# Substitutions in a minibinder against a phosphoadenosine phosphosulphate reductase domain-containing protein

The target was a phosphoadenosine phosphosulphate reductase domain-containing protein from Adineta.

Target sequence: MGAVHVFQNSNRTEPMCSKFQPNRNRHHLDKCRFEPLGSVRISQEEINRWNVELHDQSPSEIIRWALSQFGSDEAIVSTSFGPYASVLLRLVTEIDPLISILWVDHGYNRPATYKYAEKLQNLLDLKLHVYSPRLTAARRDALFGPLPIARDNEGALRQFSIAMKLEPFTRAMEDLKPRIWIAGLRQEQNTNRQSLDIVSYDSTFQVLKINPLFYWTDVRMKEYLLQNNLPNELDYFDPAKGDEKRECGLHASWARNAVNKQKTNK

Starting binder sequence: MFDELMRELERLLDLYDEAREAGDEARMRELARDLQANRKESQEIRLEQGINDIEAKTLMAYVAELLQGEHGDGFGISLFN

A model of the two together, with the target as the first chain:
């Protein structure tokens, strides 16, 4: 029996919360708050430590680490089937061929994306869960007009994002109830790096989000594709994309395309 | 109580959208603080009471993405990278 359980190792930053500001500063206590993750509790200090430890690990090592936290049956991997999507999908299926893959198909993808998705599903034998909005793209177009949505109509852009992207995602999370959410987010793609890393906690869905490819560059992604003879599909890029600072994740790129088309309609 | 918080969240989003259309950055920052405060309280109540409302979670996820993307605050979601 290791005679003494010293808090210095567990919640290593917990002493900062309890020693410096025991009951005095609400702001200090907010930083030390524990978040639920299934039957356990997770602190921001643990997340910070994991990010330090994982920083130099390979994507495969990061994925194995993530799955060790709860087991692969409580994990999902999300994909857009966008450029380089085969990299993450190959990495995760190589480790667990039965891992659940989540795709939210809003119905406005390019034909090339649908063909790429079919090719990857067959190549990698994906356990694919496809979620779509309750309002089909054709029905939405009939009720609210075709895309694009007017650039200055922020309310319509918000309602589009909610109805066509976020609701089906939320519904999937409620059905699948994961504790681990693996995604393909990369630092090179995200201009607002301050709040994101390999590991983060999402309080809305109470999940540990893992980005195994976070520090990979486009060069490294291309090398992986070539070394593993993996298909890629670039006919996903929106020519107007490139400013993620104003995006609501996956929805901002779509919204900019809608606004650009309306602009040419004058 | 929870329903009132969700109605207030929608009202705040309407005001935020209006401020963005007007280019009023100071009001956007003020509203962003109010949005974050509502989201934090709503999350606490949802967890305490075991509320599992898909529409509410979707709205709160939208707010989280907005705050992360526009103001660099906290834990944003990048849903489909």
């Amino acid at each position: 029996m290791g005679a003494v359980h010293v808090f210095q190792n567990s919640n290593r930053t917990e002493p900062m919360c309890s020693k410096f500001q025991p009951n005095r500063n609400r702001h200090h206590l907010d930083k030390c708050r524990f978040e639920p993750l299934g039957s356990v509790r997770i602190s921001q200090e643990e997340i910070n430590r994991w990010n330090v430890e994982l920083h130099d690990q390979s994507p495969s090592e990061i994925i194995r680490w993530a799955l060790s936290q709860f087991g692969s049956d409580e994990a999902i991997v999300s994909t857009s089937f966008g450029p380089y999507a085969s990299v993450l999908l190959r990495l995760v299926t190589e480790i667990d061929p039965l891992i659940s893959i989540l795709w939210v198909d809003h119905g406005y993808n390019r034909p090339a994306t649908y063909k790429y998705a079919e090719k990857l599903q067959n190549l990698l034998d994906l356990k694919l869960h496809v979620y779509s909005p309750r309002l089909t793209a054709a029905r939405r177009d009939a009720l609210f007009g075709p895309l694009p949505i007017a650039r200055d109509n922020e309310g319509a852009l918000r309602q589009f994002s909610i109805a066509m992207k976020l609701e089906p995602f939320t519904r999937a999370m409620e059905d699948l109830k994961p504790r681990i959410w693996i995604a393909g987010l990369r630092q090179e793609q995200n201009t607002n790096r301050q709040s994101l890393d390999i590991v983060s906690y999402d309080s809305t869905f109470q999940v540990l989000k893992i980005n195994p490819l976070f520090y990979w560059t486009d060069v490294r992604m291309k090398e992986y594709l070539l070394q593993n003879n993996l298909p890629n599909e670039l006919d996903y890029f929106d020519p107007a994309k490139g400013d993620e600072k104003r995006e609501c994740g996956l929805h901002a790129s779509w919204a900019r395309n809608a606004v650009n088309k309306q602009k040419t309609n004058k | 109580m929870f329903d009132e918080l969700m109605r207030e969240l929608e009202r705040l989003l309407d005001l935020y959208d209006e401020a963005r259309e007007a280019g009023d950055e100071a009001r956007m920052r003020e509203l962003a603080r109010d949005l974050q405060a509502n989201r934090k309280e709503s999350q606490e109540i949802r967890l305490e009471q075991g509320i599992n409302d898909i529409e509410a979670k979707t709205l709160m996820a939208y707010v989280a993405e907005l705050l992360q993307g526009e103001h660099g605050d906290g834990f944003g979601i990048s849903l489909f990278n």

All structures, and all gains or losses in binding, were computed rather than measured.

## 1. E21L+Y62L

With E21L+Y62L, predicted binding was greatly reduced, and the starting design remained the parent sequence. In binder helix 1, E21 had contacted target D152 and E154 and hydrogen-bonded to the E154 backbone, whereas leucine only rested against E154. In helix 3, Y62 had lain against target R158, S161, I162 and L166, and the smaller leucine lost S161. Either loss could have contributed.

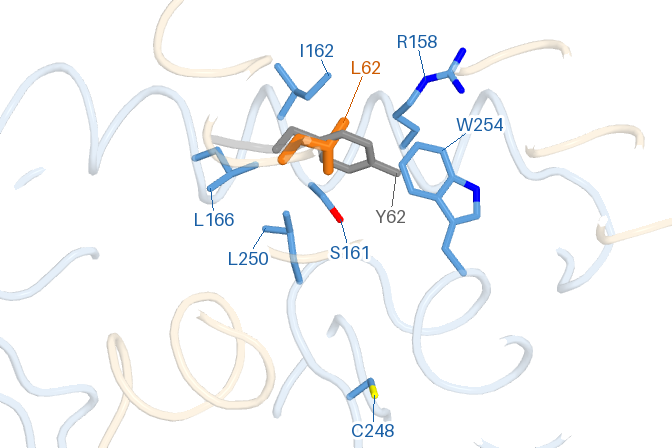
Y62L near target R158, S161, I162 and L166, with the old side chain gray, the new one orange and target residues blue. Dashes in these pictures mark polar contacts in a single prediction; the description keeps to bonds found in a majority of the models.

## 2. R20K+Q68Y

R20K+Q68Y was predicted to stabilize the complex and was carried forward. Lysine in helix 1 preserved arginine's salt bridge to target E154. In helix 3, Q68 had hydrogen-bonded to target S195, while tyrosine instead lay against target R193 and L196. An aromatic ring may suit the nonpolar parts of that loop, although neither substitution was tested alone.

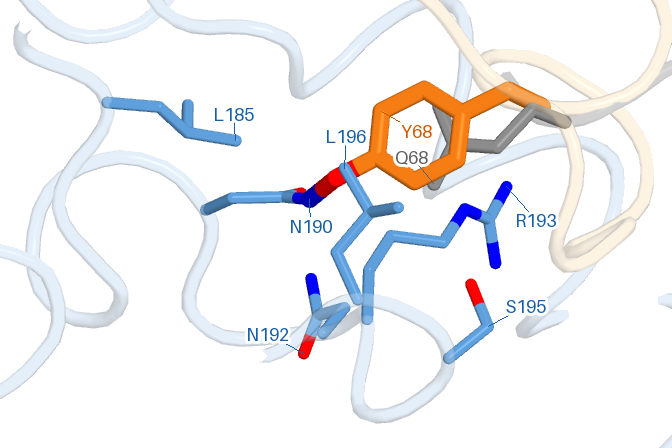
Q68Y beside target R193, S195 and L196.

## 3. Q43D

The Q43D variant was expected to be a stronger binder and became the parent sequence. Q43, in helix 2, had touched target S203 and hydrogen-bonded to its backbone. Aspartate formed hydrogen bonds with both S203 and T204, including the T204 backbone, suggesting that a short, charged acceptor fitted this hydroxyl-rich loop well. As the binder shifted, its R39 gained a salt bridge to target D202 and its K57 and M60 reached T204, while some contacts with target T170 and E174 were lost.

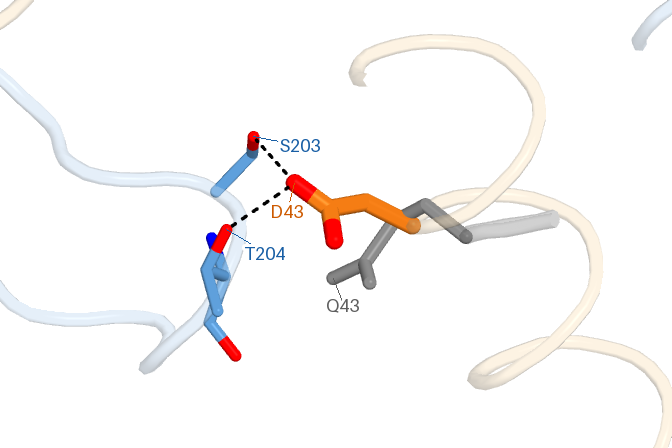
Q43D with target S203 and T204.

## 4. K20L

K20L left predicted binding essentially unchanged and was not retained. Leucine still touched target E154 but could not reproduce lysine's salt bridge. That charge pair therefore appeared dispensable, perhaps because nonpolar contact was enough at this position.

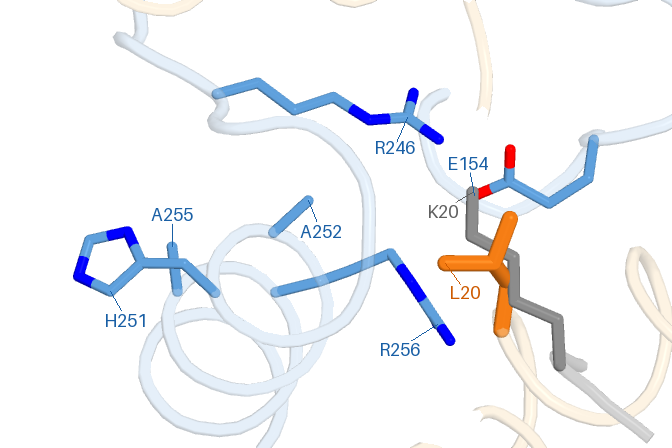
K20L next to target E154.

## 5. L13E+K20L

L13E+K20L was computed to be highly unfavorable and was discarded. No reliable binding arrangement emerged, so new contacts could not be assigned. Since K20L alone had been tolerated, the result pointed to L13E, at least in this combination. L13, in helix 1, had rested against target R158. Although glutamate complements arginine in charge, the site may have needed a hydrophobic surface for arginine's aliphatic stem.

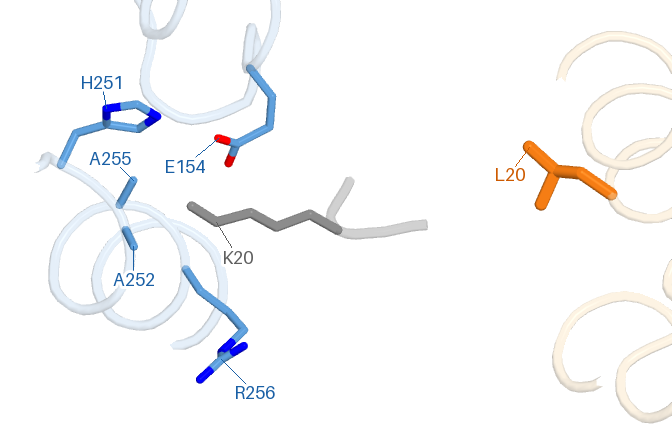
K20L near target E154, with the variant overlaid on the parent's pose.

## 6. E25Q+K57Q

Predicted binding fell with E25Q+K57Q, and the parent sequence was kept. E25, in helix 2, had only grazed target R256, and glutamine made no persistent contact there. K57, in helix 3, had formed a salt bridge with target E174 while lying against T204 and F205. Q57 hydrogen-bonded to E174 and the T204 backbone and touched T170, but these neutral interactions may not have replaced lysine's combination of charge and packing.

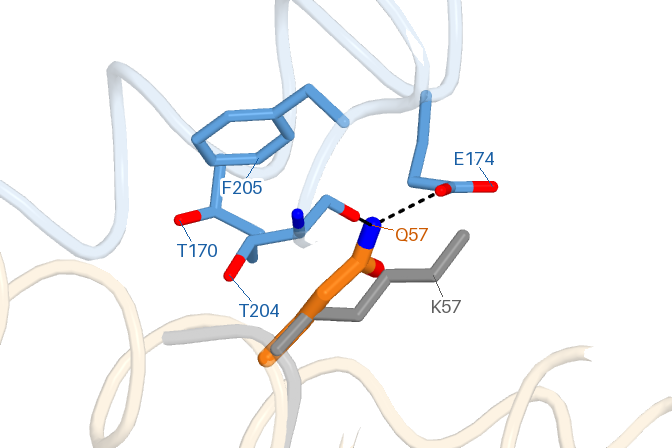
K57Q among target T170, E174, T204 and F205.

## 7. E41D+K57R

The E41D+K57R variant was expected to be a weaker binder and was set aside. Position 41, in helix 2, had no lasting target contact before or after. R57 preserved the salt bridge to target E174 but lost lysine's packing against E174, T204 and F205. Binder R39 and D43 also lost contacts with the target's D202–T204 loop. Positive charge alone thus seemed insufficient at position 57, although an indirect effect of E41D could not be excluded.

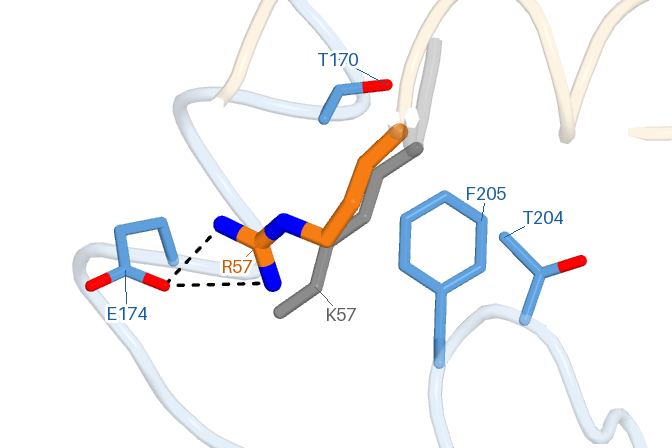
K57R with target E174, T204 and F205.

## 8. Y62W

Y62W made little difference to predicted binding, so tyrosine stayed. Tryptophan maintained contact with target R158, S161 and L166 but lost I162. The patch apparently accepted a larger aromatic side chain, here one that could also donate a hydrogen bond, without benefiting from the extra bulk.

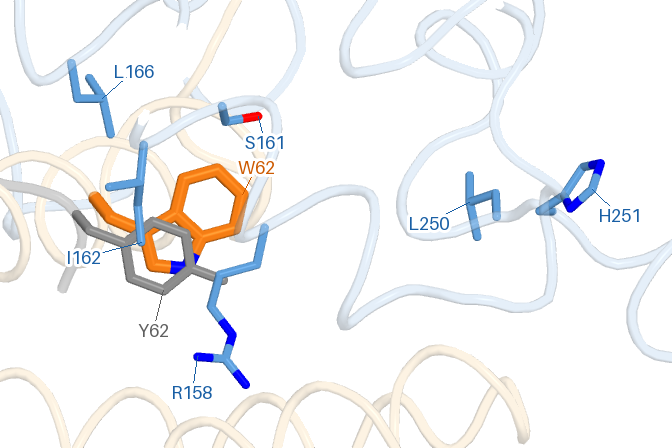
Y62W against target R158, S161, I162 and L166.

## 9. R39H+L66P

R39H+L66P was predicted to destabilize the complex severely and was not adopted. The variant could not be placed on the target with confidence. R39, in helix 2, had paired with target D202, a role poorly suited to the shorter, mostly neutral histidine. L66 had made no consistent target contact, but proline could have disrupted helix 3, which carried much of the interface. The two effects were not separated.

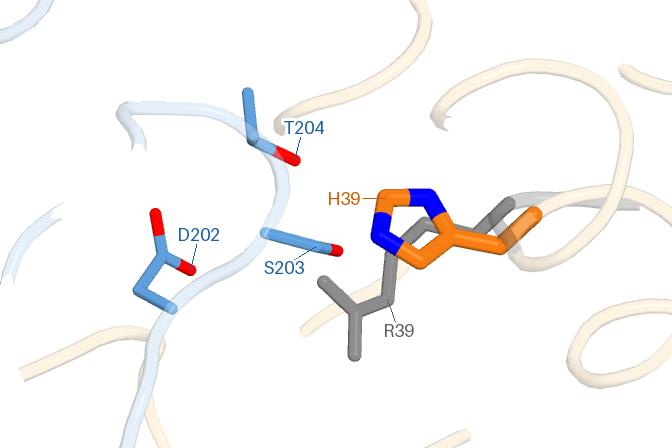
R39H near target D202, S203 and T204, with the variant superimposed on the parent's pose.

## 10. L13N+E70D

L13N+E70D sharply reduced predicted binding and was dropped. The modelled placement was too uncertain to reveal new contacts. In the parent sequence, L13 had touched target R158, and E70, in the loop after helix 3, had formed a salt bridge with target R256. As in step 5, a polar replacement for L13 accompanied a large loss, though shortening E70 may also have mattered.

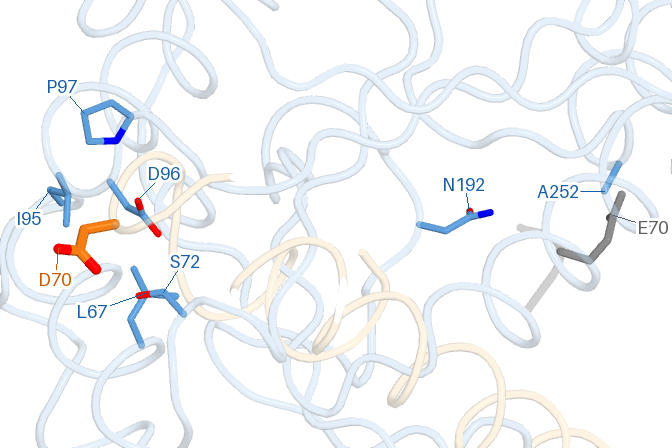
E70D with target residues including N192 and A252, shown with the variant overlaid on the parent's pose.

## 11. R7A+N81D

R7A+N81D was computed to be favorable and entered the parent sequence. Neither new side chain made a sustained target contact. R7, in helix 1, had made none either, and the C-terminal N81 had only brushed target S80, G184 and L185, so direct contacts did not explain the gain. Elsewhere, hydrogen bonds appeared from binder R29 to target N192, from binder E70 to target R193 through the backbone, and from binder H71 to target D238. Binder L79 left target F169 and W181, consistent with a repositioned tail.

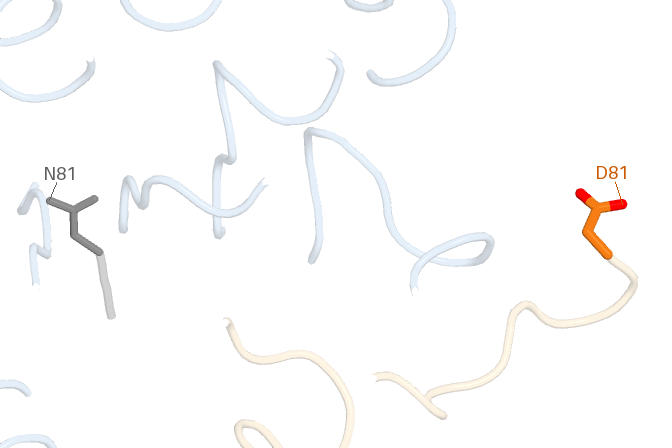
N81D, with the old binder laid onto the new pose and no target residue close enough to draw.

## 12. L59F+Y62F

The L59F+Y62F variant was expected to be a much weaker binder and was not carried forward. In helix 3, F59 made fuller contact with target I162 than leucine had. F62 kept target R158, I162 and L166 but lost S161, which tyrosine and tryptophan had both reached. A ring with a polar group may therefore be preferable at position 62. However, added bulk at position 59 could also have displaced the binder, whose E10 and E21 lost contacts with target R158, D152 and the E154 backbone.

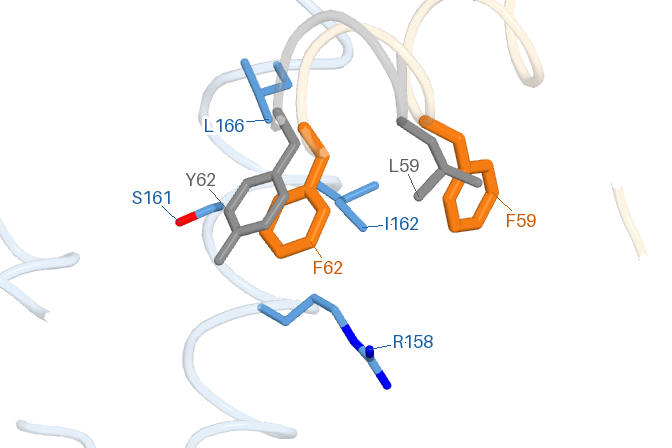
L59F+Y62F with target R158, S161, I162 and L166.

## 13. K40Y+K57D

Predicted binding dropped steeply with K40Y+K57D, leaving the parent sequence in place. No dependable model of the complex was obtained. The substitutions removed the lysines behind two salt bridges, from K40 in helix 2 to target E35 and from K57 to target E174. Aspartate at position 57 would probably also repel E174, but its share of the loss was unknown.

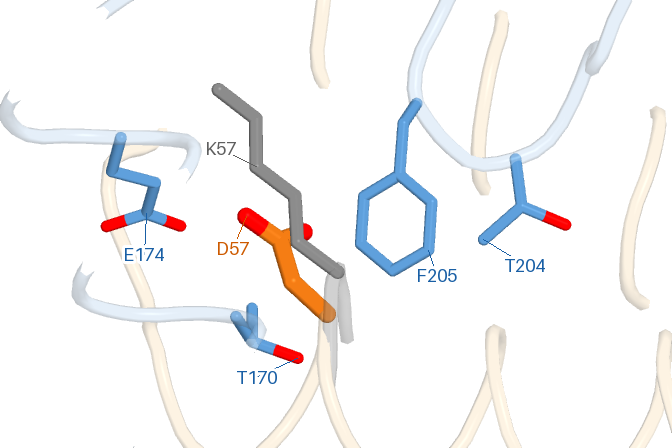
K57D near target T170, E174, T204 and F205.

## 14. D14F+R39A

D14F+R39A was predicted to destabilize the complex and was not kept. D14, in helix 1, had formed a salt bridge with target R158, which phenylalanine only skimmed. Alanine at position 39 gave up arginine's salt bridge to target D202 and hydrogen bond to T204, and binder D43 also lost its hydrogen bonds to T204. Polar pairing was thus diminished at two separate sites, either of which might account for the result.

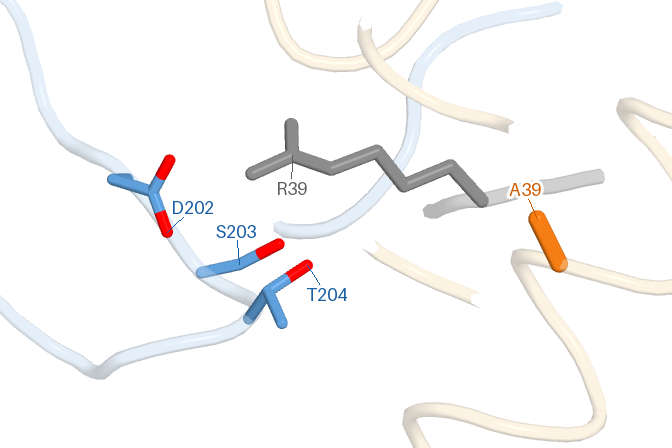
R39A beside target D202, S203 and T204.

## 15. D17N+R46N

D17N+R46N was computed to be unfavorable, and the parent sequence stood. In helix 1, N17 still touched target E154 but lacked aspartate's salt bridge to R158. In helix 2, R46 had hydrogen-bonded to the backbone of target T204, whereas the shorter asparagine made only marginal contact with that loop. Binder E10 also lost its salt bridge to R158. Reduced charge pairing and shorter reach were both plausible causes.

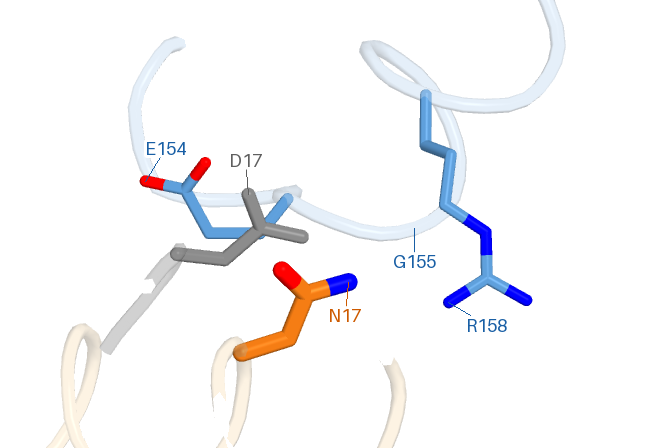
D17N with target E154, G155 and R158.

## Final design and target preferences

The best design, reached in step 11, carried R7A+R20K+Q43D+Q68Y+N81D. It was expected to be a much stronger binder than the starting design, and its interface was modelled with confidence.

Final binder sequence: MFDELMAELERLLDLYDEAKEAGDEARMRELARDLQANRKESDEIRLEQGINDIEAKTLMAYVAELLYGEHGDGFGISLFD

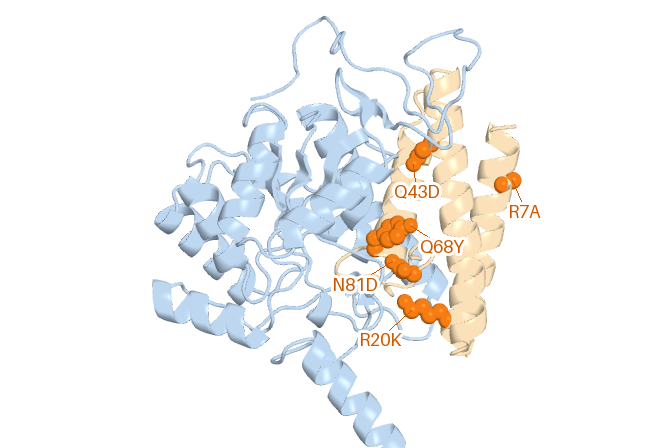
The final complex, with the target pale blue, the binder pale orange and side chains that differ from the start shown as orange spheres.

The predictions favored a binder that surrounded target R158 with acidic side chains at positions 10, 14 and 17 and a hydrophobic leucine at 13. Nearby, binder E21 engaged target D152 and E154, while position 20 accepted lysine or leucine. Position 62 was best served by tyrosine or tryptophan, covering target R158, S161 and L166.

At the target's D202–T204 loop, the clearest single gain came from a short hydrogen-bond acceptor, aspartate, at binder position 43, flanked by long arginines at 39 and 46. The favored designs also had lysine at 40 facing target E35, lysine at 57 linking target E174 and T204, and tyrosine at 68 against target L196.

The predictions argued against polar residues at position 13, leucine or phenylalanine at 62, replacement of K57 even by arginine, proline within helix 3, and removal of the charges facing target R158 or D202. These cautions came from paired substitutions, so they were less certain for any one position.